Student: The target is a CarD-like/TRCF RNAP-interacting domain-containing protein from a Bacillota bacterium, possibly just one domain of it, and the binder is a nanobody.

Target sequence: MSRFYYDNEMAMVYKIGPVVASEVKKKDQDIPTAILVYTDIKITNFRREKIRRTLSEVYPLPDYDLETAKKAFIDNVLSRFLGEAEPISEEKYAALEKRLEPVSK

Starting nanobody: QVQLQESGGGLVQAGGSLRLSCAASGSSISDGITTWYRQAPGKQREWVATMNPDGFARYASSVEGRFTLSRDNAKNTVYLQMNSLKPEDTAVYYCNLVYGGIEYWGQGTQVTVSS

Modelled complex:
Amino acid sequence: MSRFYYDNEMAMVYKIGPVVASEVKKKDQDIPTAILVYTDIKITNFRREKIRRTLSEVYPLPDYDLETAKKAFIDNVLSRFLGEAEPISEEKYAALEKRLEPVSK
Amino acid sequence: QVQLQESGGGLVQAGGSLRLSCAASGSSISDGITTWYRQAPGKQREWVATMNPDGFARYASSVEGRFTLSRDNAKNTVYLQMNSLKPEDTAVYYCNLVYGGIEYWGQGTQVTVSS
Repeated sequence: MSRFYYDNEMAMVYKIGPVVASEVKKKDQDIPTAILVYTDIKITNFRREKIRRTLSEVYPLPDYDLETAKKAFIDNVLSRFLGEAEPISEEKYAALEKRLEPVSK
Repeated sequence: QVQLQESGGGLVQAGGSLRLSCAASGSSISDGITTWYRQAPGKQREWVATMNPDGFARYASSVEGRFTLSRDNAKNTVYLQMNSLKPEDTAVYYCNLVYGGIEYWGQGTQVTVSS
């Protein structure tokens, strides 16, 4: 999965942080009952506004393990958030983001 | 101790509205992830909506545009506003909070939408 995306329709670029999965448990239990998956996303638009979002989801055990929860999150949560945004190279991301920032002489 | 109390369920005609509440005690609801699930008889539990700690909300495609999450930090409560209700929205609705590496569940509240 690419870490950088461009939404031409919305005129936005995205930087996707690491997808993190960690076990959670119910109160007074020593064994995990679910997996929390999350990532942070940096959004920059052509008006030079910078927005941070956290996407997260909770997956029940034993239906998921760490790897299947991450895959489900990428396939069903992150992909839906990105919609039709296209993957781009880190070079293209840097160029697009840099063009959006104030230029000093 | 963290506890969750759901309320606001009931019987409503199709096209009507209900607002569900998930009130937390023993935690700050804005520091956790709040998720609504629902389960109809004989069906698997279904994800409905999630509110992240920063207030960003996501919805299942089946409810998007009709259901809205909101949060009142002073009352430590997350709300699920359900508009344009359909018979297929009939289910027990459960609130889940993940806070400090621990998940908490309410007992559920019944929503019944009659045609």

Where do they meet?

Tutor: On target strands that include E23 to K25, T33, L36 and R52 to V58, flanked by loop residues K26 and K27 and helical residues V77, R80 and F81. Numbering runs sequentially along each chain, with no antibody scheme. Every structure and outcome here is computed rather than measured.

Student: Each trial mutates the incumbent, the best nanobody so far, and is compared with it. How would binding shift with G101E in CDR3?

Tutor: It would likely weaken. G101 forms a backbone-to-backbone hydrogen bond with target K25, while the mutant has no reliable pose. Glycine's small size or flexibility may be what permits that close approach.

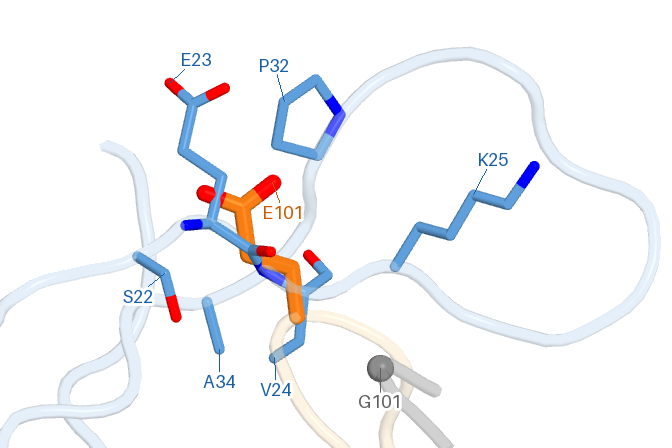
G101E overlaid on the earlier pose near target E23, V24 and K25, with the old side chain gray, the new one orange and target residues blue. Here and below, any dashes link polar atoms that lie close in one sampled model; the text counts only contacts that most of the models share.

Student: Should I expect D54E in CDR2 to boost binding?

Tutor: No, expect a decline. Binder D54 hydrogen-bonds to the backbone of target T54, and the glutamate version cannot be placed with confidence. The charge is unchanged, so the extra length may spoil the geometry.

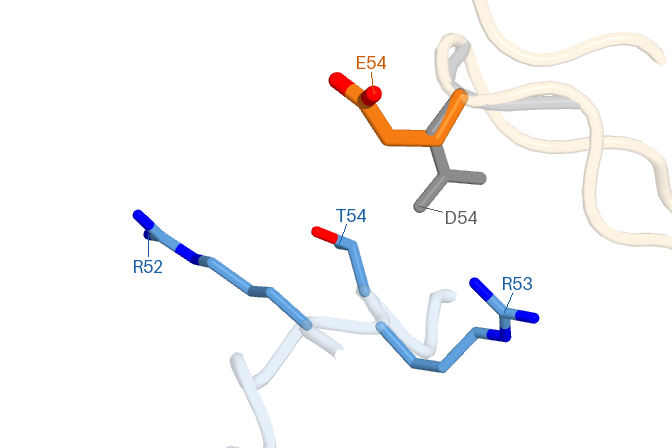
D54E overlaid on the earlier pose beside target R52, R53 and T54.

Student: Does G101P favour or disfavour binding?

Tutor: It is predicted to disfavour it, with no dependable pose. Proline stiffens the backbone and lacks an amide hydrogen, either of which could upset the pairing with target K25.

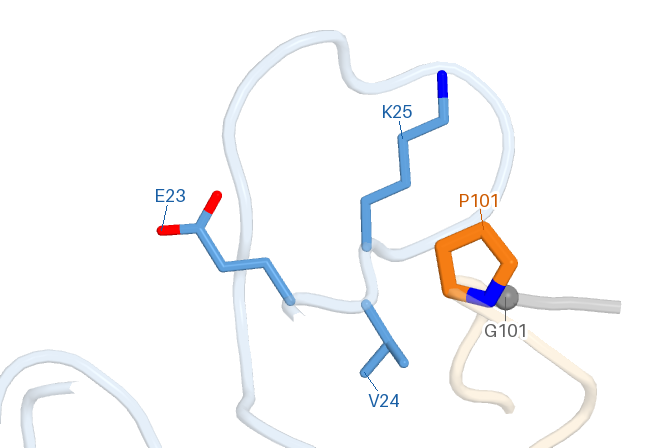
G101P overlaid on the earlier pose beside target E23, V24 and K25.

Student: What would T50R in CDR2 do to binding?

Tutor: It would probably weaken it. T50 hydrogen-bonds to target E57. Arginine might seem a natural partner for that acid, but no convincing complex emerges. It may be too long, or crowd binder R58, which already pairs with E57.

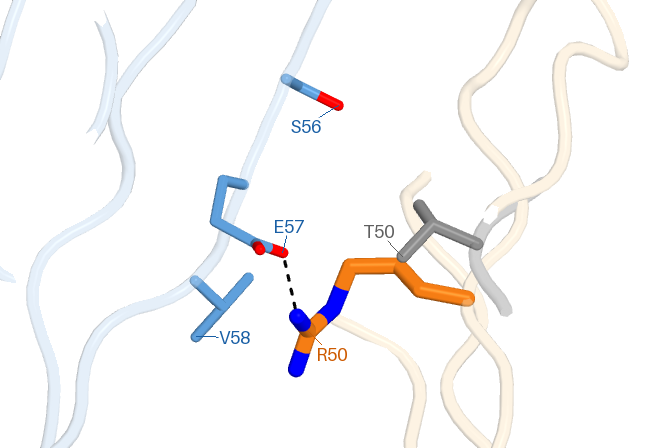
T50R beside target S56, E57 and V58.

Student: Is a boost likely from F56Q in CDR2?

Tutor: No, a decline is likely. Binder F56 rests against target R53, L55 and F81, and with glutamine the pose is uncertain. A polar amide is presumably a poor substitute for a ring on this largely hydrophobic patch.

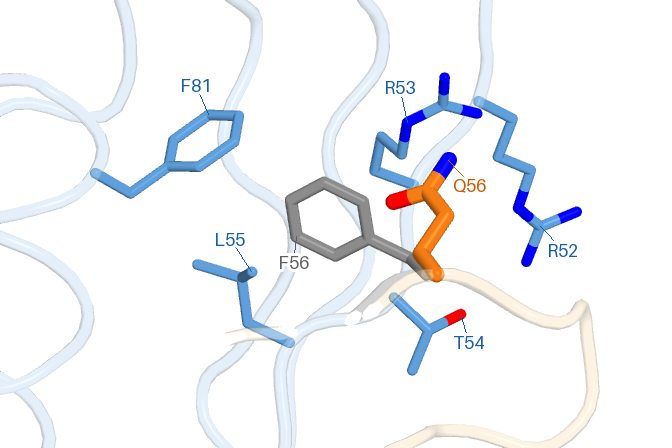
F56Q overlaid on the earlier pose near target R53, L55 and F81.

Student: Comment on whether I102L in CDR3 favours binding.

Tutor: The prediction is unfavourable. I102 lies against target K25, K26 and K27, whereas the leucine variant has no trustworthy pose. The contacts don't explain why so modest a swap matters.

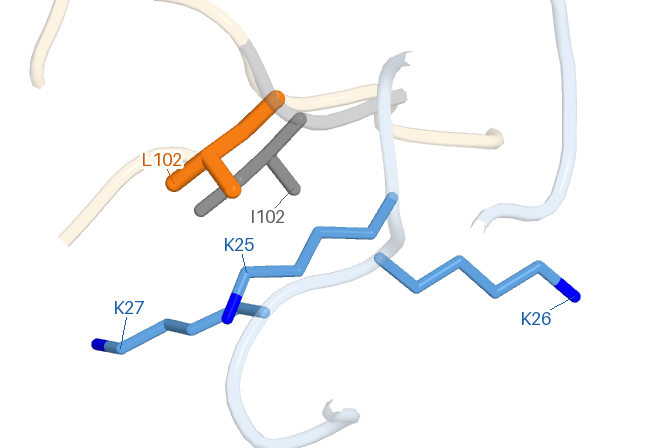
I102L beside target K25, K26 and K27.

Student: How would binding respond to R58N in CDR2?

Tutor: It would likely weaken. Binder R58 hydrogen-bonds to the backbone of target S56, forms a salt bridge with E57 and leans on V77. The mutant's placement is unresolved, but short, neutral asparagine could hardly do all those jobs.

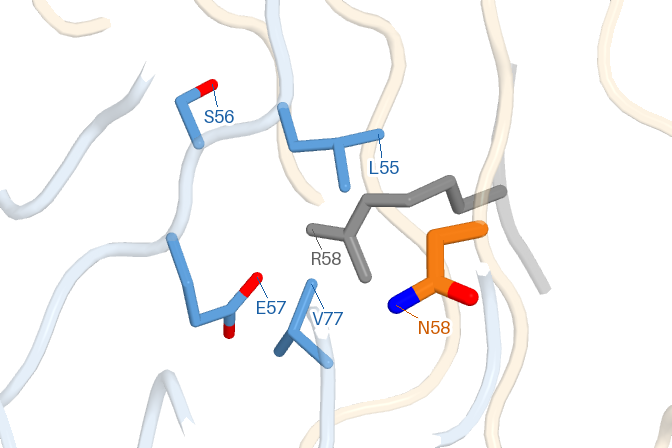
R58N near target S56, E57 and V77.

Student: Should I expect R58K to improve binding?

Tutor: No, expect a decline, again without a credible pose. Lysine keeps the charge, so the position seems to need arginine's reach and its broad guanidinium group, which can donate hydrogen bonds to several partners.

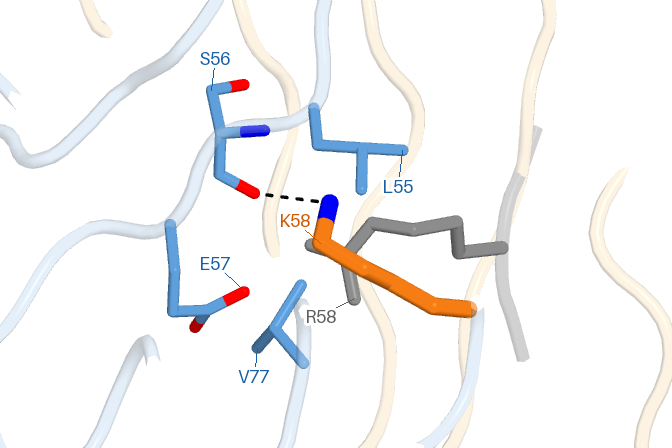
R58K near target S56, E57 and V77.

Student: Does I102Y help or hinder binding?

Tutor: It is predicted to help, and it joins the incumbent. Isoleucine touched target K25, K26 and K27, while tyrosine keeps K25 and K27. A flat aromatic ring may suit the lysines' long carbon chains and positive ends, which would also fit leucine's poorer showing.

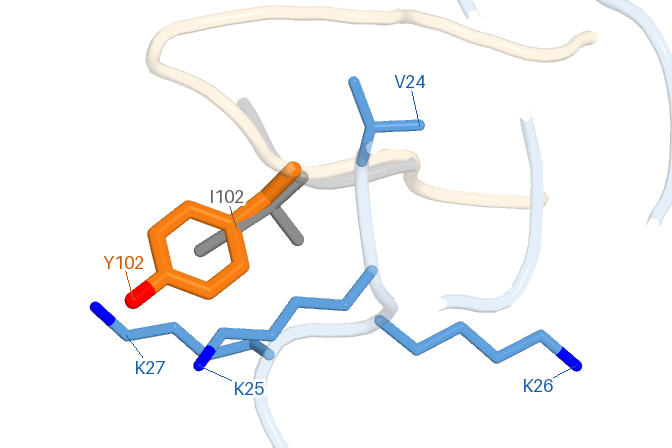
I102Y beside target K25, K26 and K27.

Student: How would binding shift if that design took on D54N?

Tutor: It would probably weaken, and the pose becomes doubtful. Asparagine is about aspartate's size and could in principle still bond to the backbone of target T54. With the glutamate result, this suggests that both charge and length matter, perhaps because target R52 and R53 are nearby.

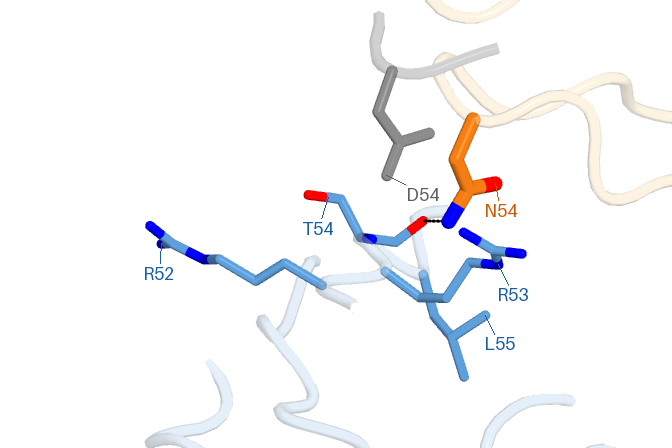
D54N beside target R52, R53 and T54.

Student: Would you expect a boost from D54Y?

Tutor: No, expect a steep decline, with no reliable pose. Tyrosine removes the charge and adds bulk where aspartate meets the target backbone, plausibly combining the drawbacks of the other substitutions.

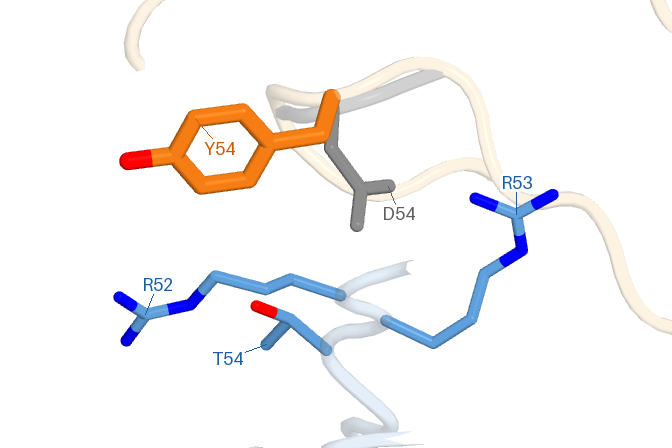
D54Y overlaid on the earlier pose beside target R52, R53 and T54.

Student: Does I33V in CDR1 favour or disfavour binding?

Tutor: It favours predicted binding and is carried forward with I102Y. Binder I33 packed against target L36 and S56, while valine only grazes those residues and target V58. Meanwhile, binder V98 gains contact with L36, so the smaller side chain may let CDR3 settle closer.

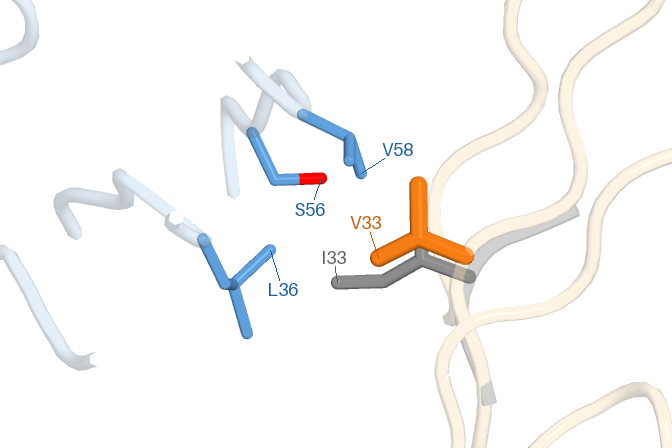
I33V near target L36, S56 and V58.

Student: How would V98Q in CDR3 affect binding?

Tutor: It would likely weaken it sharply. V98 sits against target L36 and V58, and the glutamine variant cannot be confidently placed. A longer, polar side chain probably fits poorly among those hydrophobic residues.

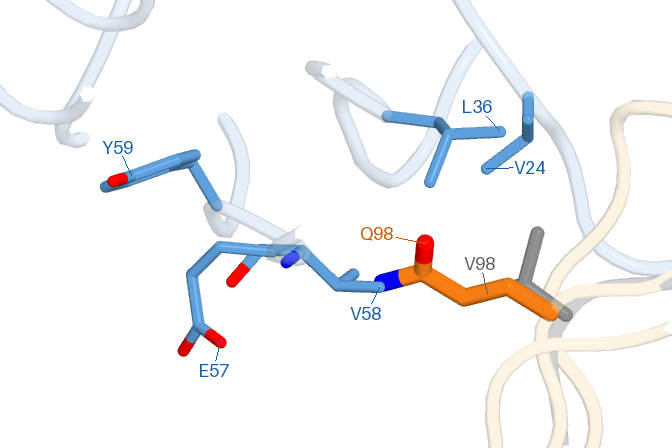
V98Q overlaid on the earlier pose near target V24, L36 and V58.

Student: Should I expect E103T in CDR3 to strengthen binding?

Tutor: No, a large decline is predicted, and the pose is uncertain. E103 pairs its backbone with target K25 and hydrogen-bonds to target T33. Threonine may be too short to reach T33, and it gives up a negative charge beside the target's lysines.

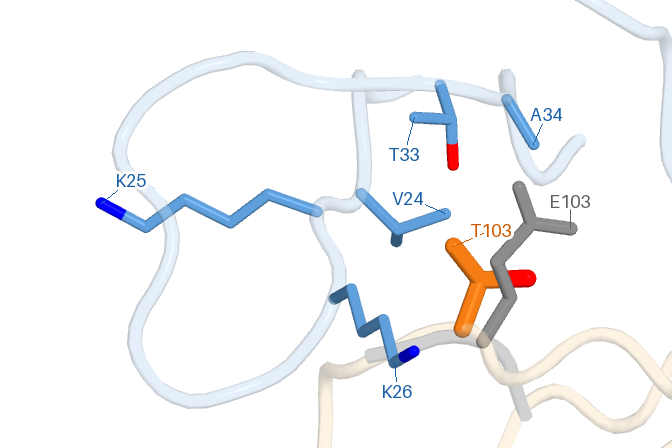
E103T near target K25, K26 and T33.

Student: Comment on how G101D bears on binding.

Tutor: It is predicted to disfavour binding strongly, leaving no dependable pose. As with glutamate and proline, the backbone pairing with target K25 appears to need glycine's compactness or freedom.

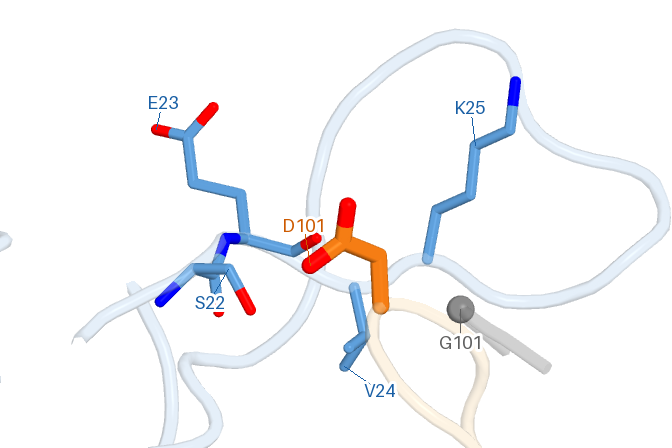
G101D overlaid on the earlier pose beside target E23, V24 and K25.

Student: How would binding change with Y59R in CDR2?

Tutor: It would probably not shift, so the incumbent stays. Binder Y59 only brushes target R80, and arginine makes no consistent contact. This peripheral position seems to contribute little with either residue.

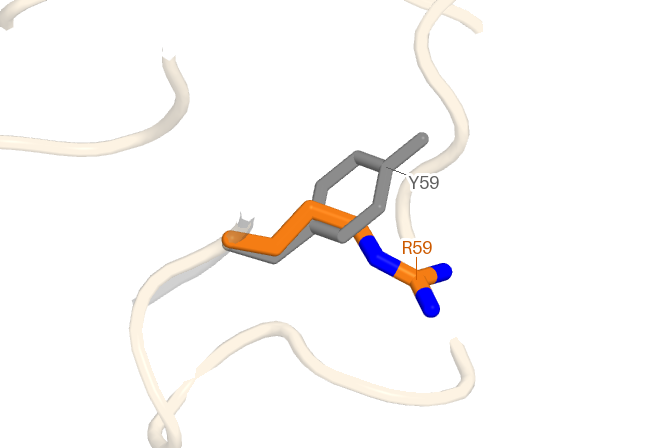
Y59R, with no target residue close enough to be drawn.

Student: Is T50L likely to boost binding?

Tutor: Yes, a boost is likely, and the mutation is kept. Threonine's hydrogen bond to target E57 gives way to leucine packing against target S56 and E57. Framework W47 now hydrogen-bonds to E57, though binder D54 loses its packing against target R53. Leucine may fill the space without arginine's length and charge, while W47 takes over the polar role.

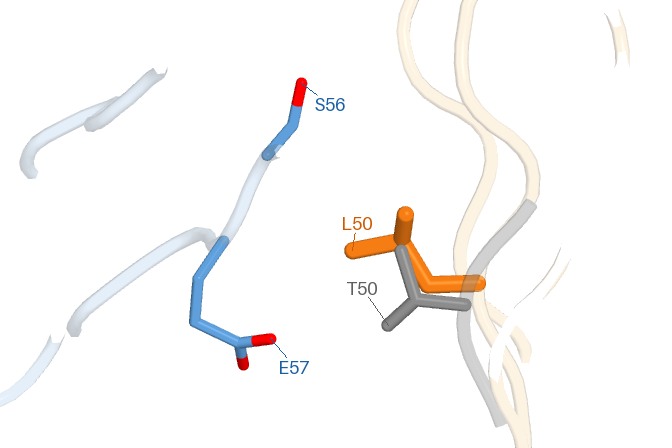
T50L beside target S56 and E57.

Student: Does V98I favour or disfavour binding?

Tutor: It disfavours it in the prediction. Valine and isoleucine both contact target V24, L36 and V58, but with isoleucine, binder L50 loses its packing against target E57. The extra carbon may nudge the interface out of place. Together with glutamine, that suggests little room for anything larger than valine.

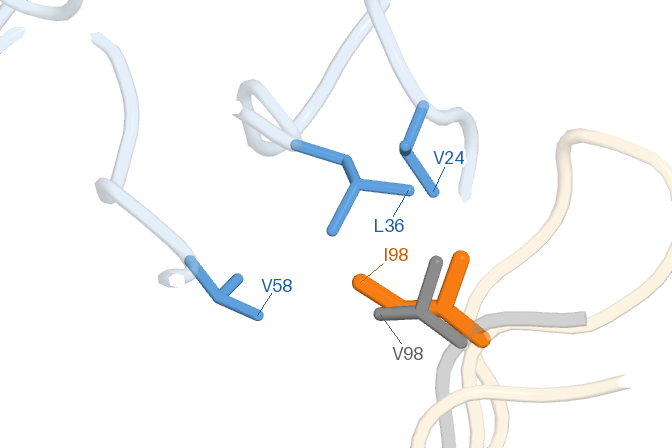
V98I beside target V24, L36 and V58.

Student: Which design comes out best overall?

Tutor: The one carrying I33V+T50L+I102Y. It is predicted to bind far better than the starting nanobody, although confidence in its modelled interface is only moderate.

Final sequence: QVQLQESGGGLVQAGGSLRLSCAASGSSISDGVTTWYRQAPGKQREWVALMNPDGFARYASSVEGRFTLSRDNAKNTVYLQMNSLKPEDTAVYYCNLVYGGYEYWGQGTQVTVSS

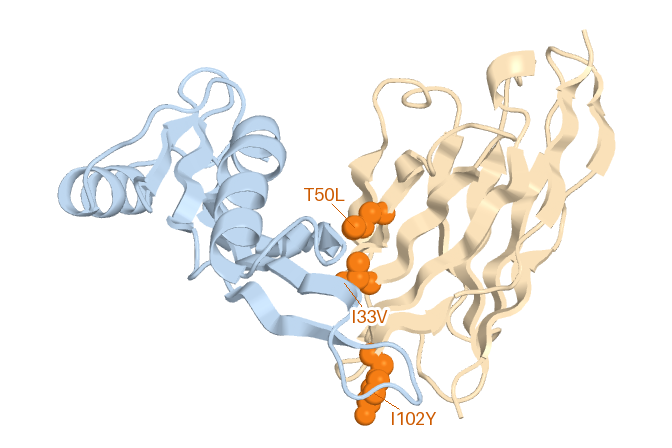
The whole final complex, with the target pale blue, the binder pale orange and side chains that differ from the start as orange spheres.

Student: What does this target want from a binder?

Tutor: The predictions favour a binder that grips exposed strand backbone with both CDR2 and CDR3. In CDR2, that means the short, acidic D54 at target T54, the aromatic F56 against target R53, L55 and F81, and R58 spanning target S56, E57 and V77. Binder N52 also bonds to target T54 and S56, though its role is untested. Leucine is preferred at binder position 50, with W47 supplying a hydrogen bond to target E57.

In CDR3, the predictions favour G101 and E103 pairing with the backbone of target K25, with the aromatic Y102 against target K25 and K27. Around target L36, they prefer small hydrophobic valines at binder positions 33 and 98. They argue against replacing G101, enlarging V98, shortening E103, putting glutamine at binder position 56 or arginine at 50, and making even conservative swaps at D54 and R58.